One aspartate stood out on the copper chaperone CopZ from Bacteroidota. It sat in an acidic loop, where a cluster of arginines from the starting antibody Fv converged on it. All structures and binding outcomes here were computed, not measured.

Target sequence: MYADTKQILIFKTNIRTPKDHHAVKNSLDTHQQISQWNIDMQDVDCVLRIESYQVKTHEIIALINSQGYQCSELE

Starting binder: VH: EVQLVQSGAEVKKPGESLKISCKGSGYTVKHIRIGWVRQMPGKGLEWMGIIDLFRSRTRYSPSFQGQVTISADKSITTAYLQWSSLKASDTAMYYCARSDFMGAGKSLDLWGQGTLVTVSS VL: DIVMTQTPLSSPVTLGQPASISCRSSQSLLDYDGKNKLSWLQQRPGQPPRLLIYEASNRFSGVPDRFSGSGAGTDFTLKISRVEAEDVGVYYCMQSVQSPRTFGGGTKVEIK

The two are predicted to dock like this:
Amino acid sequence: MYADTKQILIFKTNIRTPKDHHAVKNSLDTHQQISQWNIDMQDVDCVLRIESYQVKTHEIIALINSQGYQCSELE
Amino acid sequence: EVQLVQSGAEVKKPGESLKISCKGSGYTVKHIRIGWVRQMPGKGLEWMGIIDLFRSRTRYSPSFQGQVTISADKSITTAYLQWSSLKASDTAMYYCARSDFMGAGKSLDLWGQGTLVTVSS
Amino acid sequence: DIVMTQTPLSSPVTLGQPASISCRSSQSLLDYDGKNKLSWLQQRPGQPPRLLIYEASNRFSGVPDRFSGSGAGTDFTLKISRVEAEDVGVYYCMQSVQSPRTFGGGTKVEIK
Repeated sequence: MYADTKQILIFKTNIRTPKDHHAVKNSLDTHQQISQWNIDMQDVDCVLRIESYQVKTHEIIALINSQGYQCSELE
Repeated sequence: EVQLVQSGAEVKKPGESLKISCKGSGYTVKHIRIGWVRQMPGKGLEWMGIIDLFRSRTRYSPSFQGQVTISADKSITTAYLQWSSLKASDTAMYYCARSDFMGAGKSLDLWGQGTLVTVSS
Repeated sequence: DIVMTQTPLSSPVTLGQPASISCRSSQSLLDYDGKNKLSWLQQRPGQPPRLLIYEASNRFSGVPDRFSGSGAGTDFTLKISRVEAEDVGVYYCMQSVQSPRTFGGGTKVEIK
């Protein structure tokens, strides 16, 4: 009867190497609204997966862009 | 809740073609990857490959590249495993399994019931 | 490909006694996110496999707490603290850190 309380957000990125992963790790780890995250760098779209209760897609896109990486919602 | 329902058992002759299916039931196919696993009689599990239904992107285990075709029809939330020419050595149980799009450590958290394929003269 | 080696091949166990299954990988299963991408699967006789443990030590939903996973890097262990009749079956480790995914050869747990 409750709606899902935790959201899964999926993004295409260009976070492709261990160096790239390291560059975004602190920003993602310290974000108070992100419960869990991971990046599949073996995927052609370098998919970023975000678990959160309240984070909006534009917040994640802005965060990743601020670190110098491309990020868009995966369609 | 999402379930994976596979097509029924098949008895075939060498040289015949076959396409078996794995249908997801539930609300959404978004974020679903379907892997295929072979289990020959009395043997262990073998990874065949995986398809992302959302993007229809497929990756094969090297041992199965060129031996089978993995495909999907997004409109009916179904993944397929296909042979153009069956061999007796293709006799096995074939499972589909969900990998929740990088969730749960890319584990296989939901399994179909299996499709027994028997290839004999 | 990452080779997954399970021992023992067969584990006959007296009801109520512990069982321990080892899985060794040819390469580290530690991913860039700091997690070991090692899963444990159970296949009861005549049934499809089911997930028991993911990321080396996380019990999947609905899995009894008598199952526990441990290990890191290349050495992993599944323990059943008190084997019950329903625990009979074959147990597989699987890595998902690198494509293609690979399975161990399986360990048969049976009641003696």

Binder residues carry H: or L: for the heavy or light chain and are numbered sequentially along each, while target residues have no prefix. The aspartate was Asp43, flanked by Asp40 and Asp45, and Ile10, Val47 and Leu74 offered hydrophobic surface nearby. Each variant was compared with the baseline, the best design up to that point.

## Variant 1

The predicted change in binding for H:R33Q+H:M102T was negligible. H:Arg33 in CDR-H1 had formed salt bridges with Asp40 and Asp43, while H:Met102 in CDR-H3 lay against Asp40 and Val47 and made a backbone hydrogen bond to Asn38. The variant could not be placed reliably, leaving its tolerance unexplained. The start remained the baseline.

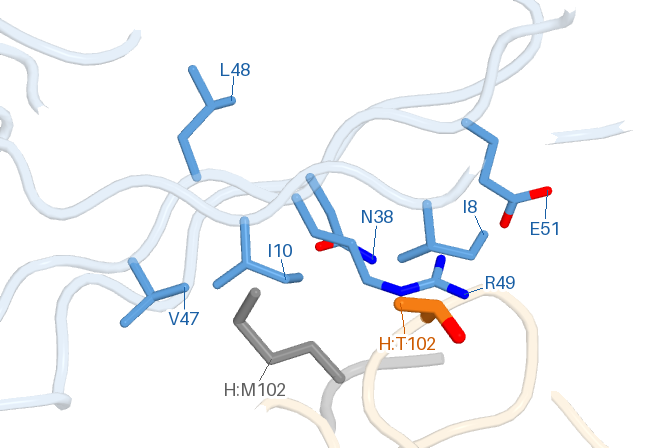
H:M102T laid onto the earlier pose, with the old side chain gray, the new one orange, and target residues including Asn38 and Val47 blue. Dashes in these pictures mark polar contacts in a single prediction; only those that persist from model to model count as bonds in the text.

## Variant 2

With H:M102W+L:S99T, the binder was expected to bind about as tightly. The bulky tryptophan only grazed Asn38, giving up methionine's contacts, while L:Thr99 in CDR-L3 turned a faint touch on Gln42 into hydrogen bonding. The effects may have cancelled, and neither substitution was kept.

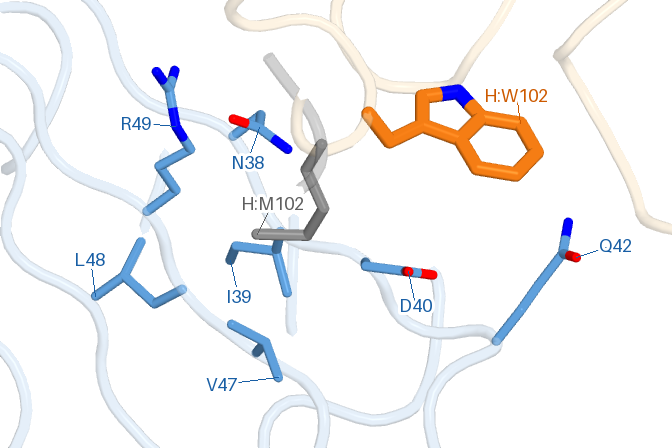
H:M102W beside target Asn38, Asp40 and Val47.

## Variant 3

The computed call for H:H31Q+H:R55K was no real change, so the baseline stood. H:His31 in CDR-H1 had brushed Ile10, whereas glutamine rested on Ile8. In CDR-H2, lysine preserved arginine's salt bridges to Asp43 and Asp45 and added packing on Val47 and Leu74. The pose shifted, pairing H:Asp52 with Arg49 but sacrificing some CDR-H3 packing.

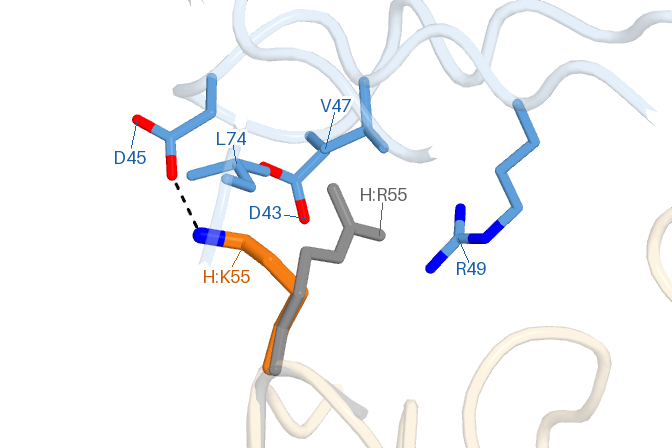
H:R55K near target Asp43, Asp45 and Leu74, with the old binder laid onto the new pose.

## Variant 4

H:F101Q+H:M102D was predicted to weaken binding and was dropped. H:Phe101 had covered Ile10 and Val47, with H:Met102 alongside on Asp40 and Val47. No dependable pose emerged, but polar replacements plausibly suited that hydrophobic patch poorly, and Asp40 may have repelled the new aspartate.

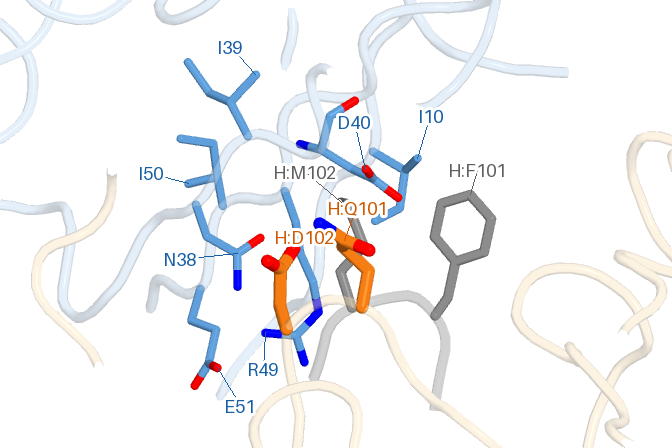
H:F101Q+H:M102D laid onto the earlier pose, near target Ile10, Asn38 and Asp40.

## Variant 5

The H:F54M+H:G103T variant bound less tightly than the baseline in the model. H:Phe54 in CDR-H2 had leaned on Leu74 and Glu75, and H:Gly103 had just reached Arg49. The new arrangement was uncertain, so either losing the flat ring or crowding the glycine's position could have been responsible.

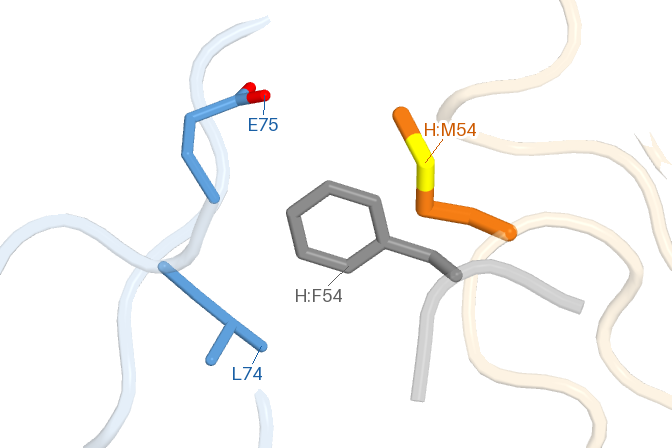
H:F54M beside target Leu74 and Glu75.

## Variant 6

When H:D100L+H:F101V was applied, the hold on the target was expected to weaken. H:Asp100 had only skimmed Arg49, whereas H:Phe101 sat against Ile10 and Val47. Valine may have been too short to fill that space, though there was no trustworthy pose to confirm it.

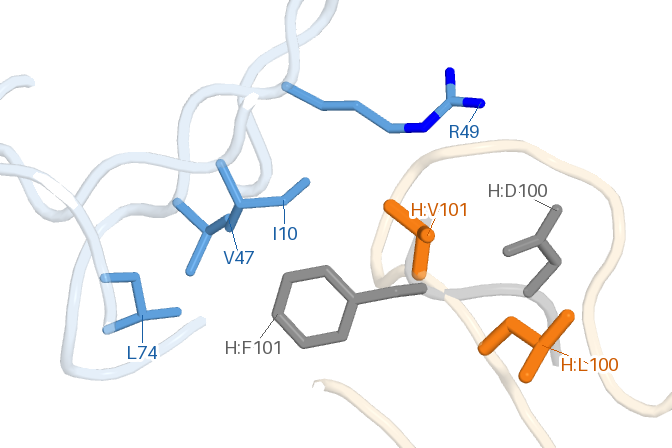
H:D100L+H:F101V with target Ile10, Val47 and Arg49.

## Variant 7

For H:R57E+H:K106S, predicted binding hardly changed. H:Arg57 in CDR-H2 traded its salt bridge with Asp43 for a like-charge encounter, and H:Lys106 in CDR-H3 lost its bridge to Asp40. The binder shifted, perhaps compensating through a hydrogen bond from H:Arg59 to the Gln42 backbone and packing of H:Met102 on Ile8. The start was still the baseline.

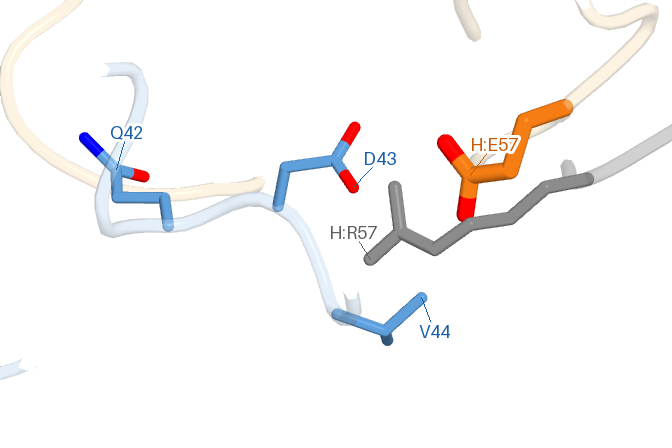
H:R57E beside target Gln42, Asp43 and Val44.

## Variant 8

With H:H31L+L:S99Y, the binder was expected to bind more tightly. Histidine and serine had made only glancing contact with Ile10 and Gln42, respectively. Leucine now nestled against Ile10 and tyrosine against Gln42, while H:Arg59 gained a hydrogen bond to the Gln42 backbone. Fuller packing probably helped, though neither substitution was tested alone. This became the baseline.

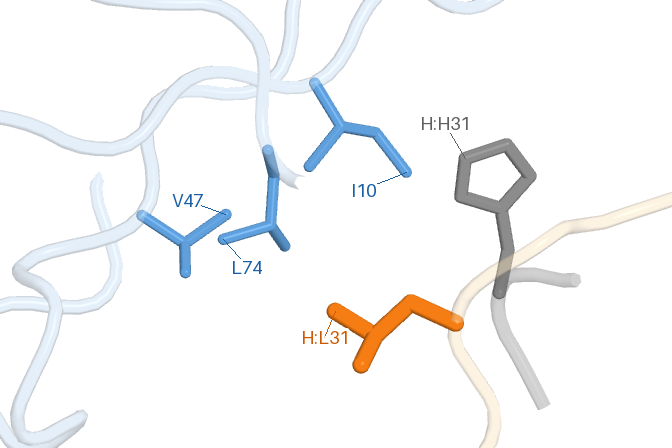
H:H31L with target Ile10, Val47 and Leu74.

## Variant 9

The computed call for H:R55K+L:Q98L was a loss, and it was set aside. H:Arg55 had bridged Asp43 and Asp45, and L:Gln98 had lightly touched Gln42. Lysine had been tolerated in variant 3, so the leucine or the changed background may have mattered, but the model offered no firm pose to settle it.

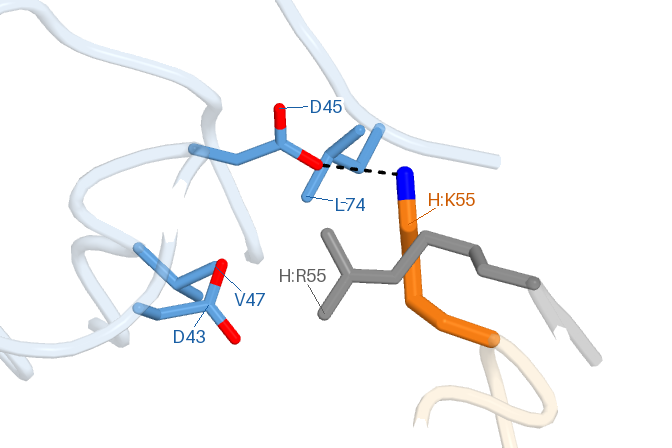
H:R55K near target Asp43, Asp45 and Val47.

## Variant 10

The modelled effect of H:R33P+H:R55T was to weaken binding. Both arginines' salt bridges to the acidic loop vanished: proline made no lasting contact, and threonine lay on Leu74. The binder moved, gaining a bridge from H:Asp52 to Arg49 but losing the backbone hydrogen bond from L:Val97 to Gln42. Removing both charges may have cost too much, or proline may have distorted CDR-H1.

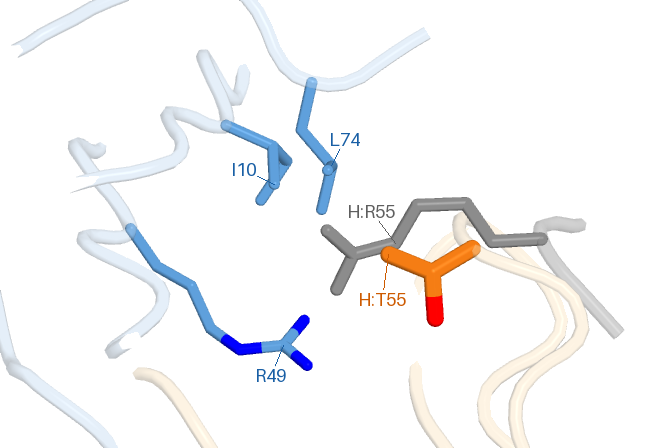
H:R55T near target Ile10, Arg49 and Leu74, with the old binder laid onto the new pose.

## Variant 11

The H:R55E+H:R59Y variant was predicted to bind far less tightly. Its placement was unresolved, but glutamate put a negative charge where arginine had paired with Asp43 and Asp45, making repulsion a likely cause. Tyrosine may also have forfeited H:Arg59's hydrogen bond to the Gln42 backbone.

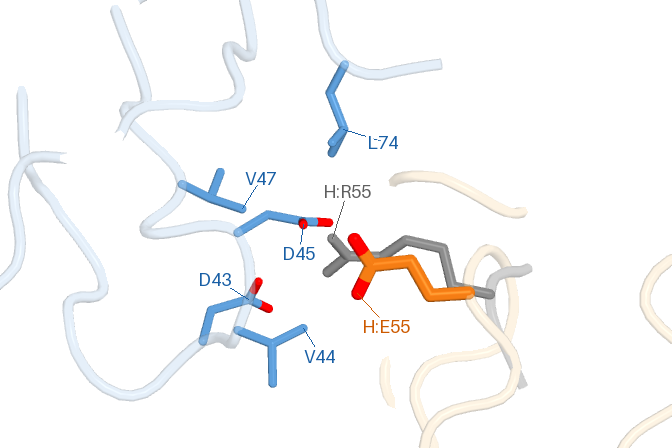
H:R55E laid onto the earlier pose, beside target Asp43 and Asp45.

## Variant 12

When L:Y32I+L:Y99K was applied, binding was expected to stay about level. Isoleucine in CDR-L1 retained tyrosine's packing on Pro18 and Met41 and also met His21. L:Lys99 stayed against Gln42, adding a backbone hydrogen bond there and a salt bridge to Asp40. The extra contacts brought no clear benefit, and variant 8 remained the baseline.

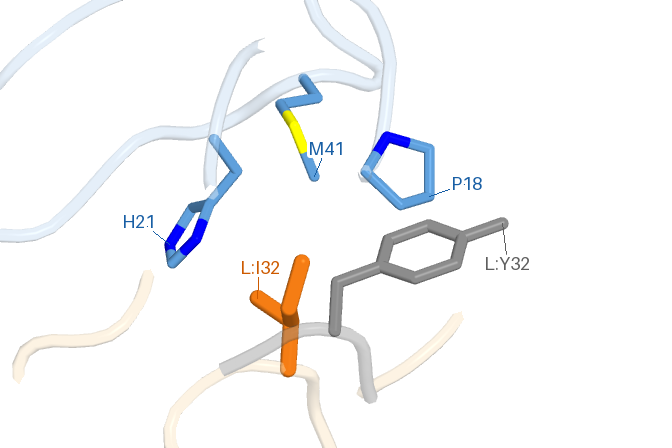
L:Y32I with target Pro18, His21 and Met41.

## Variant 13

The predicted change in binding for H:R55T+H:M102Q was an increase. Threonine surrendered the bridges to Asp43 and Asp45 and merely brushed the target. Glutamine settled on Gln36, whereas the baseline's methionine had only grazed Asn38.

The pose shifted, and H:Lys30 gained packing on Ile8 and backbone-mediated hydrogen bonds with Ile8 and Arg49. H:Arg33 lost its bridge to Asp43, and L:Val97 its bond to Gln42. A closer fit to the target's strands apparently outweighed the losses at the loop. Both substitutions were carried forward.

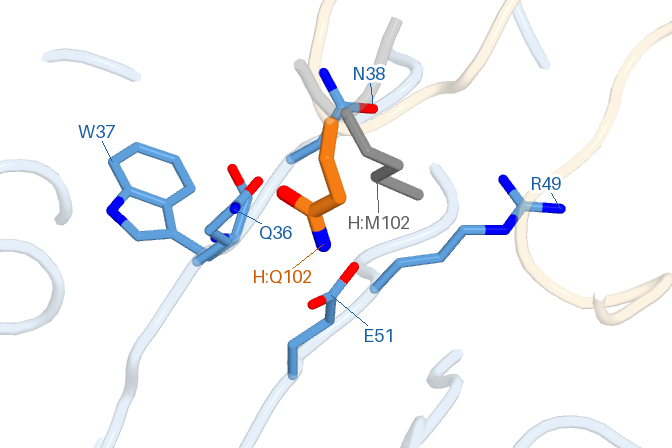
H:M102Q near target Gln36, Trp37 and Asn38, with the old binder laid onto the new pose.

## Variant 14

With H:L31G+H:Q102T, the binder was expected to hold about as tightly, and the baseline was unchanged. Glycine gave up leucine's packing on Ile8, while threonine kept contact with Gln36. H:Phe101 now reached Ile8, possibly offsetting both the missing leucine and H:Lys30's lost hydrogen bond there.

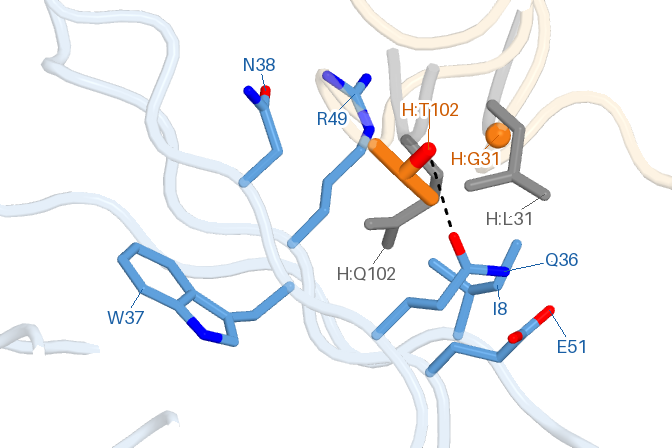
H:L31G+H:Q102T with target Ile8, Gln36 and Arg49.

## Variant 15

The computed call for H:F54I+H:Q102V was a large loss. H:Phe54 had spanned Ile10 and Leu74, but isoleucine reached only Ile10. Valine still met Gln36, yet the pose moved and H:Lys30 lost its hold on Ile8 and Ile10. Since similarly shaped threonine had been tolerated at H:102, the missing ring was the likelier cause.

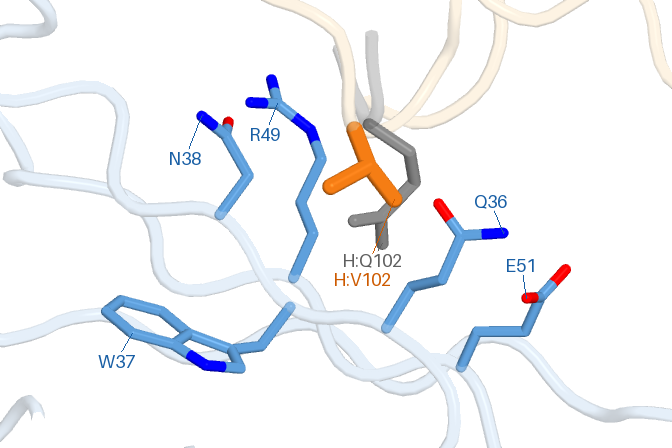
H:Q102V beside target Gln36, Trp37 and Arg49.

## Variant 16

H:R57W+H:F101T was predicted to weaken binding sharply. In the baseline, H:Arg57 lay along the acidic loop, bridging Asp43 and Asp45, while H:Phe101 pressed against Asn38 and Arg49 and made a backbone hydrogen bond to Asn38. No reliable pose was found, but losing both charge pairing and aromatic packing could explain the drop.

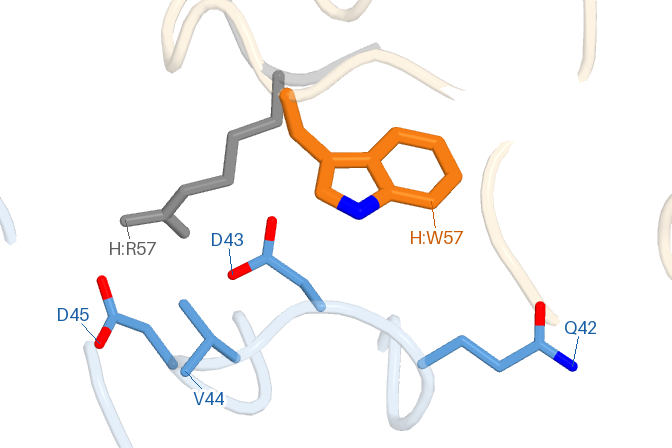
H:R57W laid onto the earlier pose, beside target Asp43, Val44 and Asp45.

## Variant 17

The H:Q102M+L:K37L variant was predicted to bind far more tightly than the baseline, and replaced it. Glutamine had rested on Gln36 alone, whereas methionine also reached Trp37, Arg49 and Ile50. Its flexible, nonpolar chain seemed well suited to these strands in the shifted pose. Neither residue at L:37 in CDR-L1 made steady target contact, though an indirect contribution remained possible.

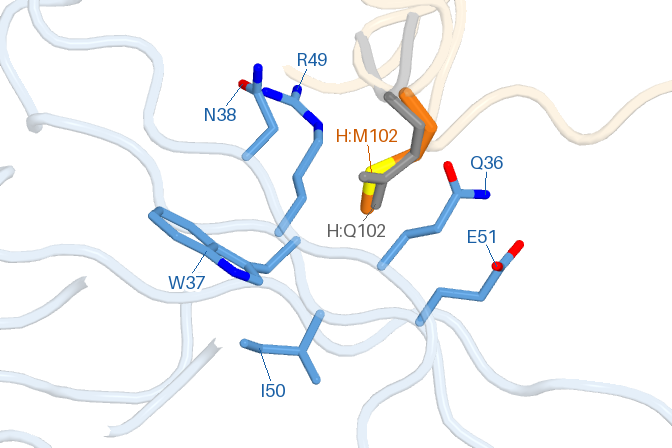
H:Q102M among target Gln36, Trp37, Arg49 and Ile50.

## The best design

Variant 17 was the best overall, with far stronger predicted binding than the start. It carried H:H31L+H:R55T+L:K37L+L:S99Y, and its original methionine at H:102 was back in new surroundings.

Final binder: VH: EVQLVQSGAEVKKPGESLKISCKGSGYTVKLIRIGWVRQMPGKGLEWMGIIDLFTSRTRYSPSFQGQVTISADKSITTAYLQWSSLKASDTAMYYCARSDFMGAGKSLDLWGQGTLVTVSS VL: DIVMTQTPLSSPVTLGQPASISCRSSQSLLDYDGKNLLSWLQQRPGQPPRLLIYEASNRFSGVPDRFSGSGAGTDFTLKISRVEAEDVGVYYCMQSVQYPRTFGGGTKVEIK

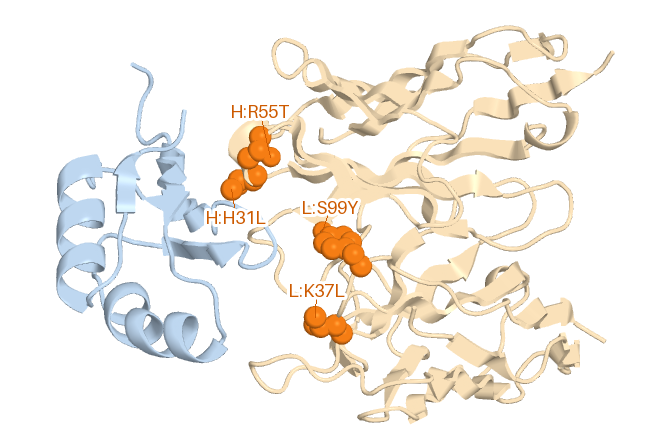
The final complex, with the target pale blue, the binder pale orange, and side chains that differ from the start as orange spheres.

## What this target wants

The predictions favored broad packing across CopZ's strands: aromatic rings at H:54 over Ile10 and Leu74 and at H:101 over Asn38 and Arg49, plus a flexible, nonpolar side chain at H:102. H:Lys30 and H:Leu31 covered Ile8, and H:Asp52 paired with Arg49. At the acidic loop, they favored positive charge at H:57 in the final pose, with H:Arg59 and L:Tyr99 engaging Gln42. Not every salt bridge was needed, and H:31, L:32 and L:99 accepted quite different side chains.

The predictions disfavored replacing either phenylalanine, putting acidic residues at H:55 or H:102, and combining proline at H:33 with loss of H:Arg55. Because substitutions came in pairs, these preferences are inferences, best supported for the phenylalanines, where every replacement accompanied weaker predicted binding.